# Editing an antibody against a DUF2789 protein

Our target is a DUF2789 domain-containing protein from Pseudomonadota, possibly just one domain of it.

Target sequence: MDTTPHSMETLFAQLGLPNDLPSIERFIATCGHLDNGLPLHEARFWTPAQAAFLRDAVTQDADWAETVDALNTRLHARPRTA

Starting heavy (HC) and light (LC) variable domains, each numbered sequentially: VH: EVQLQQSGPVLVKPGASVKISCKASGYTFTSSNMHWVRQSNGKSLEWIGRIFPETGETSYKHNFKDKASLTVDKSSSTAYMELHSLTSEDSAVYYCARNNFDYWGQGTTLTVSS VL: QAVVTQESALTTSPGETVTLTCRSSTGVDSLWFGANWVQEKPDHLFTGLIAGTEGRVPGVPARFSGSLIGDKAALTITGAQTEDEAIYFCALQDGEGAVFGGGTKLTVL

Predicted starting complex, target first:
């Protein structure tokens, strides 16, 4: 039965990526801190298909939009250096 | 207990198509990707593709894009790989493997004999 | 696509610590999504050992551990045993999908 609605885990699986929580946290820690002006889908680590999915999900697929926005927020989070 | 049970060995002639099954148990089948991998003629492993059973979304290694087709049956927790236009170079042992390759099927030997 | 390189063979003795490594031709970028380690024993028996670089798969003995060393993923066997004689593969993500190394044949004598 469907046990994985609209979560970070299902988003990563949809993108074809490892979707266990440790893998997700590791990716965000390694690849986060995107420049404030860089759109999520333009980050260098996506394939063209992944980039297209992320770009379109915010505007055309309400089921994924909230989760993609959450990923965008987490990848743009700024560390404090002070 | 996670188990992945694959269909039995297959012997076919060049040009044929075959469908290999992988029945999952011991976890929520729809929660993560199922991967397909082959090992031909020695040690090397080649990733073929993956399917996310929840949505049916697939990705394929470029050289397998026209060779393999991945599907699932959610009601039976079974993943399928169909291989097309087989040649002797496709003879290998084919495996399904769950997410991150933590659990593997027992393998399905495919022999393509001219 | 990335080429993933592993030692072709290593020899160790029971009780010794041995480290296997796994490096991508694209360097640290291929570690975005972690590294996975898989053991192959005779008759095509594949078992996952490490997922997500450091995550030991349930049921895998504690002597197996995963880590990063510089730009490489590493599998360390602390106190190797004779049943650890096997072929060990690593898998990395390369943007298109997973890429496997050529495997390391570990001999325990």

Every structure and outcome here is a computed prediction, and none comes from an assay.

## 1. HC Phe52Leu / LC Leu31Phe

The starting antibody is our template. HC Phe52, in CDR-H2, rests on target Thr10, Ala13 and Gln14; LC Leu31, in CDR-L1, has no lasting contact. Computed binding goes down sharply. LC Phe31 gains a backbone hydrogen bond to target Arg26, but HC Leu52 keeps only Ala13, and HC Arg50 loses its bonds to the target backbone. Leucine may be too small to brace this patch.

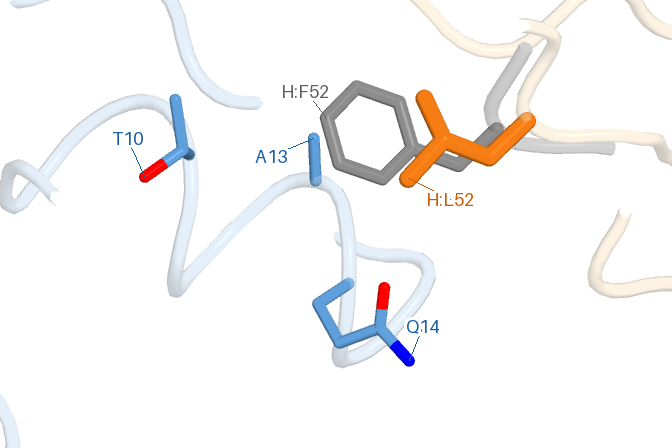
HC Phe52Leu beside target Thr10, Ala13 and Gln14, with the old side chain gray, the new orange and the target blue. Here and below, any dashes link polar atoms that lie close in one sampled model; the text counts only contacts that most of the models share.

## 2. HC Glu54His / LC Trp32Ile

HC Glu54, in CDR-H2, has no regular partner, while LC Trp32, in CDR-L1, lies against target Cys31 and Phe45. Computed binding goes up, and this becomes the template. HC His54 hydrogen-bonds to target Asp2 and His6, HC Thr30 engages Asp2 and Thr4, and LC Ile32 meets target Thr30 and Cys31. Removing a negative charge probably lets the target's acidic N-terminus approach, though either edit could contribute.

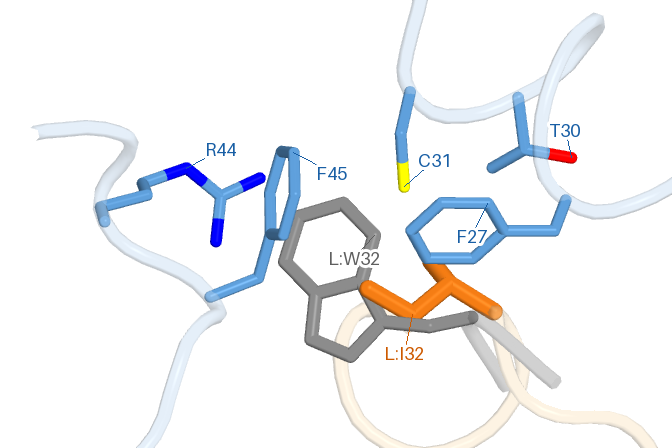
LC Trp32Ile with target Thr30, Cys31 and Phe45.

## 3. HC Thr55Asp / LC Phe33Val

HC Thr55, in CDR-H2, hydrogen-bonds to target Gln14, and LC Phe33, in CDR-L1, covers target Leu17, Phe27 and Phe45. The pair is predicted to be very harmful. No reliable complex emerges; valine may leave that hydrophobic patch underfilled.

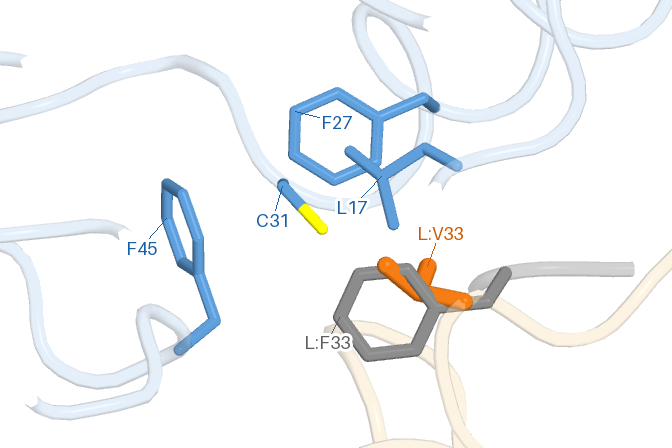
LC Phe33Val with target Leu17, Phe27 and Phe45.

## 4. HC Phe52Tyr / HC Asn100Asp / LC Asp29Tyr

Besides HC Phe52 on the target's first helix, we edit HC Asn100 in CDR-H3, bonded to target Asp20, and LC Asp29 in CDR-L1, salt-bridged to target Arg44. Computed binding goes down steeply, leaving the placement uncertain. An aspartate facing Asp20 could repel it.

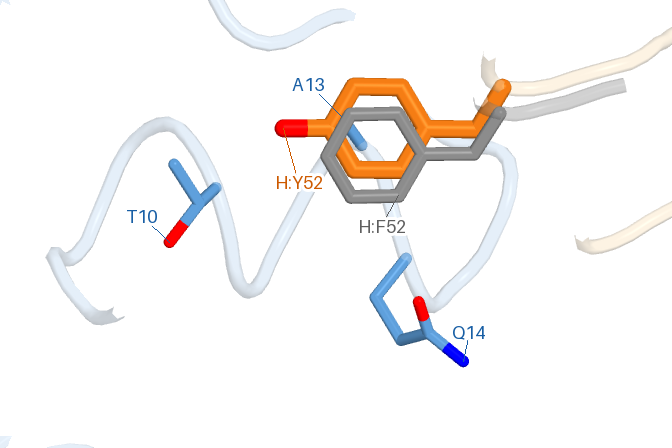
HC Phe52Tyr with target Thr10, Ala13 and Gln14.

## 5. HC Ser32Asn / HC Asn99Leu / LC Ile32Trp

HC Ser32 in CDR-H1 grazes target Asn19, and HC Asn99 in CDR-H3 hydrogen-bonds to it. LC Ile32 touches target Thr30 and Cys31. This mutant is predicted to be very harmful, with no dependable arrangement. The starting antibody accommodated tryptophan, so suspicion leans toward leucine, which cannot make that side-chain bond.

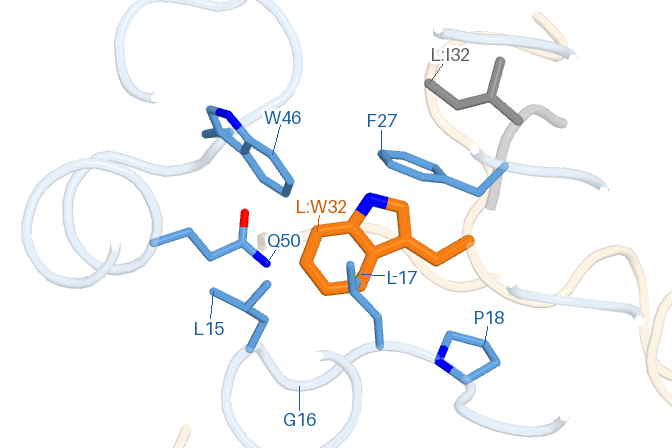
LC Ile32Trp, overlaid on the template's pose, with target Leu17, Pro18 and Phe27.

## 6. LC Asp29Met / LC Gly52Ser

LC Asp29 pairs with target Arg44, while LC Gly52, in CDR-L2, skims target Ser23 and Arg26. The edits are predicted to be helpful, and we carry both forward. LC Met29 gives up the salt bridge, but LC Ser52 hydrogen-bonds to target Asp20 and Ser23, with a backbone bond to Arg26. A small hydroxyl plausibly suits this polar spot.

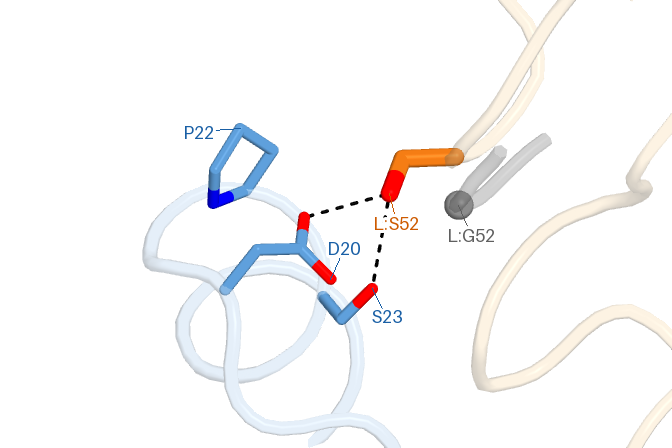
LC Gly52Ser with target Asp20, Pro22 and Ser23.

## 7. HC Thr30Pro / HC Asn100Ser / LC Gly95Glu

HC Thr30, in CDR-H1, bonds to target Asp2 and Thr4, and HC Asn100 to Asp20. LC Gly95, in CDR-L3, brushes target Gly16, Leu17, Thr47 and Gln50. Computed binding goes far down. Both HC positions lose their hydrogen bonds, probably because proline has no donor and serine is too short. LC Glu95 hardly reaches target Thr47.

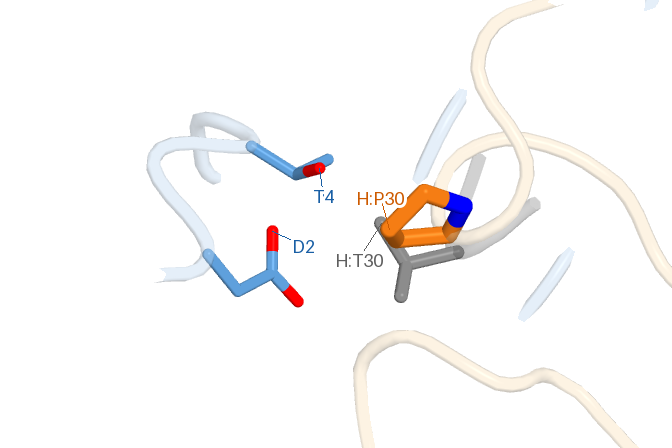
HC Thr30Pro with target Asp2 and Thr4.

## 8. HC Phe52Tyr / HC His54Glu / LC Ile32Pro

HC Phe52 covers the first helix, HC His54 holds the target's N-terminus, and LC Ile32 touches target Phe27, Thr30 and Cys31. Here computed binding goes down. HC Tyr52 loses target Thr10, and LC Pro32 retains only Phe27. With glutamate back, the bonds from HC positions 30 and 54 to the N-terminus vanish, supporting our reading of mutant 2.

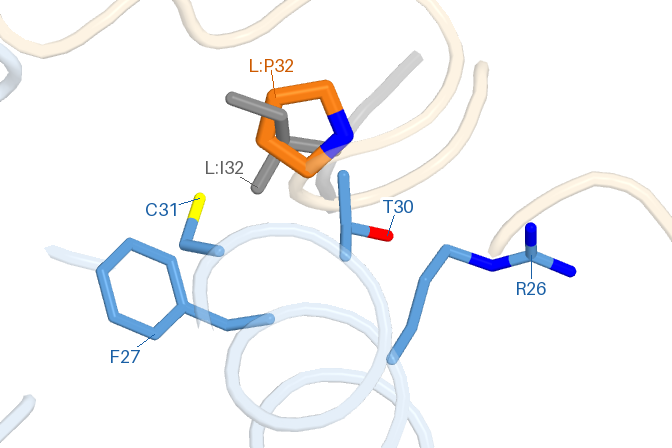
LC Ile32Pro with target Phe27, Thr30 and Cys31.

## 9. HC Ser31Arg / HC Arg50Gly

HC Ser31, in CDR-H1, makes a backbone bond to target Asn19. HC Arg50, in CDR-H2, bonds to the backbone of target Ala13 and Gln14. The combination is predicted to be strongly harmful. HC Arg31 preserves its bond, whereas HC Gly50 holds nothing. The likely loss is arginine's capping of exposed carbonyls at the helix end.

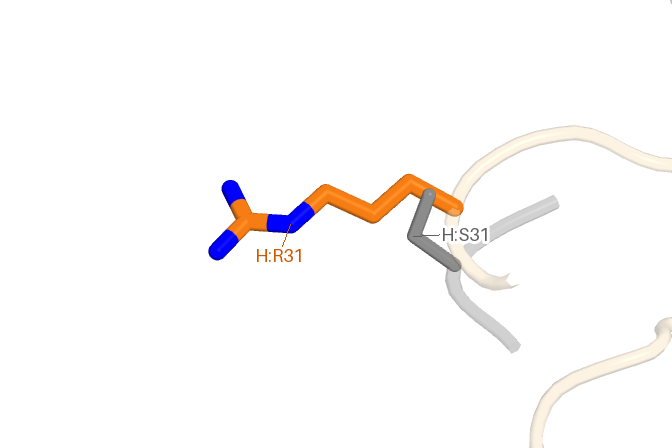
HC Ser31Arg, with no target residue near enough to draw.

## 10. HC Ser32Gln / LC Thr53His / LC Glu96Asp

HC Ser32 grazes target Asn19, and LC Thr53, in CDR-L2, bonds to target Arg26. LC Glu96, in CDR-L3, bonds to target Thr47 and touches Gln50. Computed binding goes up, giving us a new template. The longer HC Gln32 hydrogen-bonds to Asn19, and LC His53 both bonds to and leans on Arg26. These gains may outweigh the Thr47 bond that LC Asp96 loses.

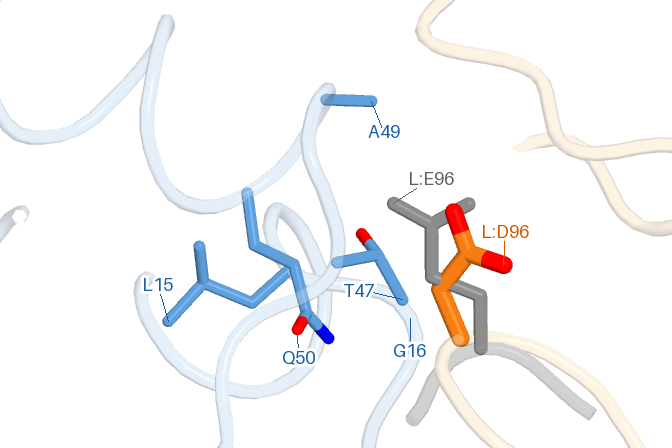
LC Glu96Asp with target Thr47, Ala49 and Gln50.

## 11. HC Thr30Pro / LC Ile32Ser / LC Ser52Asp

HC Thr30 holds target Asp2 and Thr4, LC Ile32 sits on target Phe27 and Thr30, and LC Ser52 now only brushes Asp20 and Ser23. Computed binding goes down heavily, with no trustworthy pose. Lost hydrogen bonds, lost hydrophobic contact and an acid near Asp20 could all contribute.

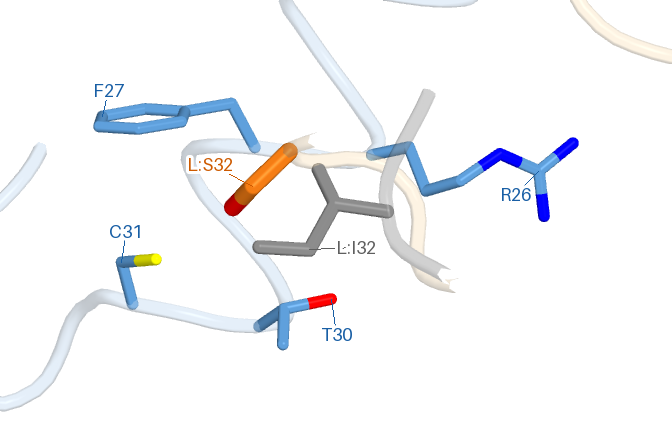
LC Ile32Ser, overlaid on the template's pose, with target Arg26, Phe27 and Thr30.

## 12. HC Phe52Lys / LC His53Leu

HC Phe52 lies across the first helix, and LC His53 engages target Arg26. Replacing both is predicted to be very harmful, and the docking becomes uncertain. Lysine offers no flat ring and leucine no side-chain hydrogen bond; either might matter.

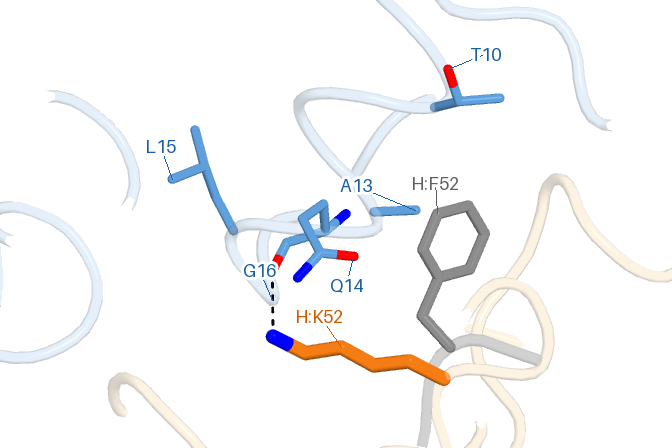
HC Phe52Lys with target Thr10, Ala13 and Gln14.

## 13. HC Thr30Tyr / HC Phe52Asn

Next we edit HC Thr30, at target Asp2 and Thr4, together with HC Phe52 on the helix. Computed binding goes down sharply, without a convincing complex. Tyrosine may crowd the N-terminus, while asparagine supplies little nonpolar surface.

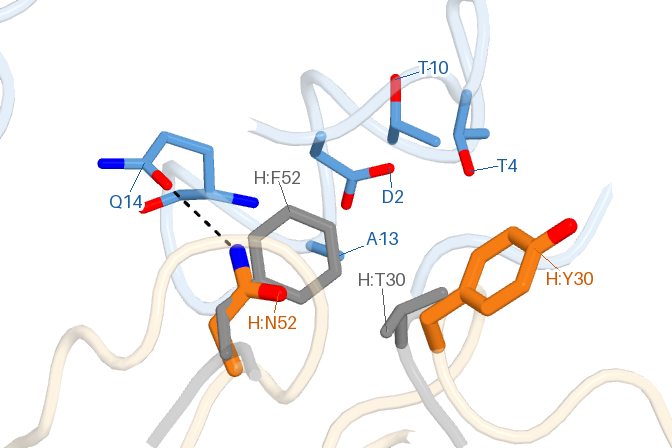
HC Thr30Tyr / HC Phe52Asn with target Asp2, Thr4, Thr10, Ala13 and Gln14.

## 14. HC Arg50Tyr / HC Phe52Tyr

Both original residues grip target Ala13 and Gln14. The double tyrosine is predicted to be severely harmful, and no pose is secure. HC Tyr52 still allowed docking in mutant 8, so losing arginine may be the greater problem.

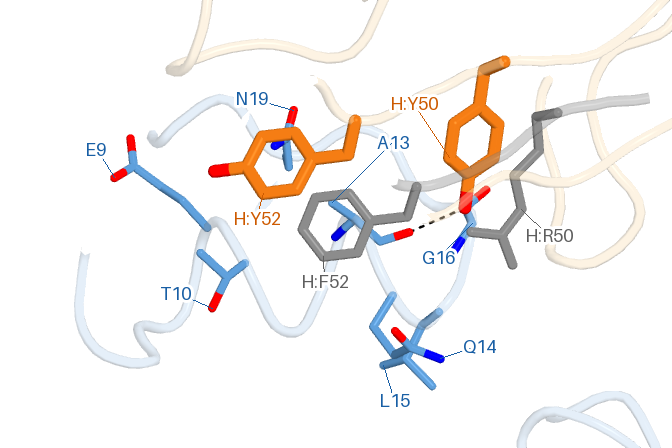
HC Arg50Tyr / HC Phe52Tyr with target Thr10, Ala13, Gln14 and Gly16.

## 15. HC Asn99Phe / LC Phe33Ile

HC Asn99 bonds to target Asn19, and LC Phe33 spans Leu17, Pro18, Ser23 and Phe27. Computed binding goes far down, and the placement is unresolved. As in mutants 3 and 5, losing the ring or the amide could be responsible.

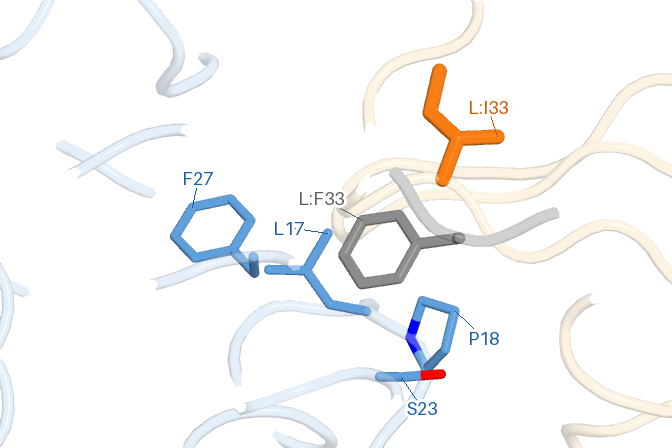
LC Phe33Ile, overlaid on the template's pose, with target Leu17, Pro18 and Phe27.

## 16. HC Phe52Arg / HC Glu57Lys / LC Ile32Phe

HC Phe52 and its CDR-H2 neighbour Glu57 both touch target Gln14; LC Ile32 contacts target Phe27 and Thr30. These edits are predicted to be highly harmful. Without a reliable structure we cannot separate them, but extra positive charge near HC Arg50 may be unfavorable.

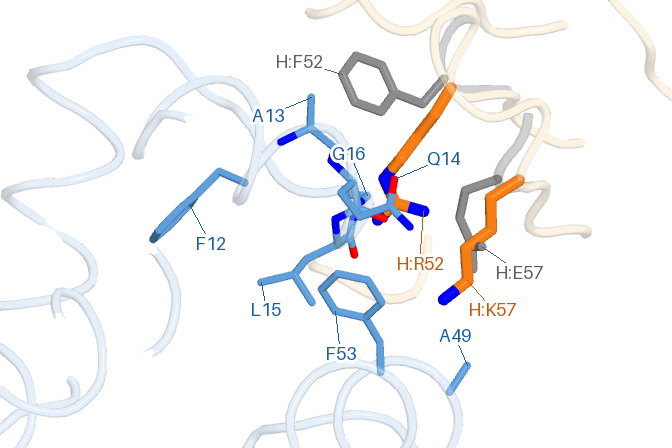
HC Phe52Arg / HC Glu57Lys, overlaid on the template's pose, with target Ala13, Gln14 and Leu15.

## 17. HC Thr30Ser / LC Ser52Leu / LC Gly95Met

HC Thr30 bonds to the target's N-terminus, while LC Ser52 and LC Gly95 lightly touch the regions around target Asp20 and Gln50, respectively. Computed binding goes down steeply. LC Met95 finds target Leu15, Phe53 and their neighbours, and LC Leu52 meets Pro18. But the pose moves, HC Ser30 disengages and HC Arg50 loses its backbone bonds. The added bulk may displace the target.

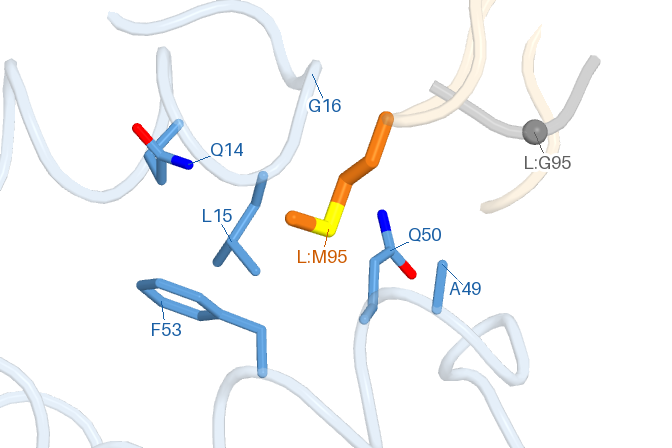
LC Gly95Met, with the old binder overlaid on the new pose, near target Leu15, Gln50 and Phe53.

## 18. HC Thr30Arg / HC Arg50His

HC Thr30 bonds to target Asp2 and Thr4, and HC Arg50 to the Ala13 and Gln14 backbone. The swap is predicted to be very harmful. HC Arg30 only grazes its partners, despite its complementary charge. HC His50 keeps target Gly16 but seems too short to cap the helix.

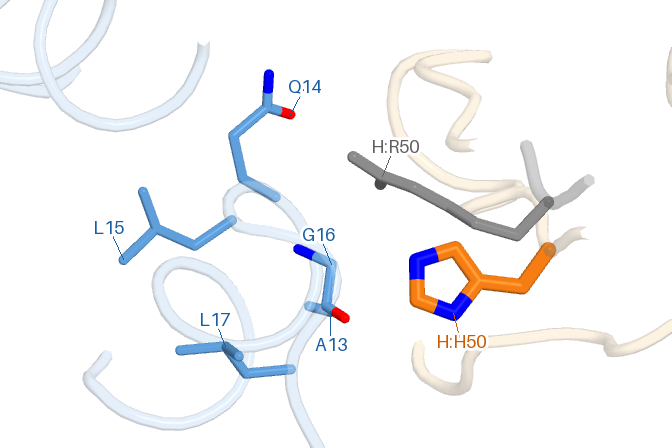
HC Arg50His with target Ala13, Gln14 and Gly16.

## What this target wants

The best design is mutant 10, which combines HC Ser32Gln / Glu54His with LC Asp29Met / Trp32Ile / Gly52Ser / Thr53His / Glu96Asp. Its computed binding is far above the start's, and its interface is confidently predicted.

Its sequence: VH: EVQLQQSGPVLVKPGASVKISCKASGYTFTSQNMHWVRQSNGKSLEWIGRIFPHTGETSYKHNFKDKASLTVDKSSSTAYMELHSLTSEDSAVYYCARNNFDYWGQGTTLTVSS VL: QAVVTQESALTTSPGETVTLTCRSSTGVMSLIFGANWVQEKPDHLFTGLIASHEGRVPGVPARFSGSLIGDKAALTITGAQTEDEAIYFCALQDGDGAVFGGGTKLTVL

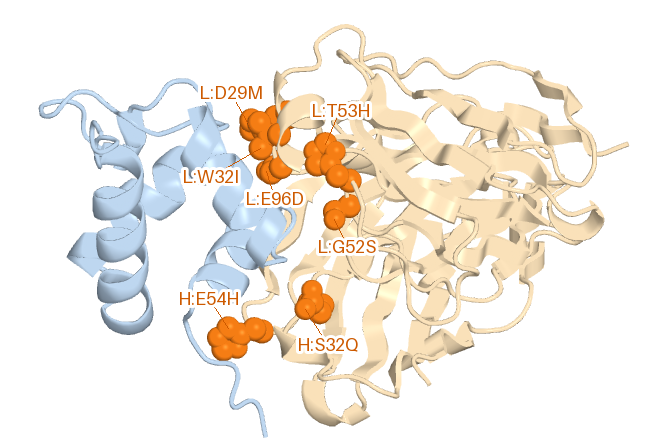
The final complex, with the target pale blue, the binder pale orange and side chains differing from the start as orange spheres.

Edits always came in groups, so individual preferences are inferences. On the heavy chain, the predictions favor Arg50 capping the target's first helix and Phe52 lying across it. They favor Thr30 and His54 as hydrogen-bonding partners for the target's N-terminus, and amides at 32, 99 and 100 for target Asn19 and Asp20.

On the light chain, they favor aromatic Phe33 and nonpolar Ile32 around target Phe27, polar His53 against target Arg26, and small residues at 52 and 95. They disfavor acids facing target Asp2 or Asp20, hydrophobic replacements for hydrogen-bonding side chains, and new contacts that come at the expense of HC Arg50's hold on the target backbone.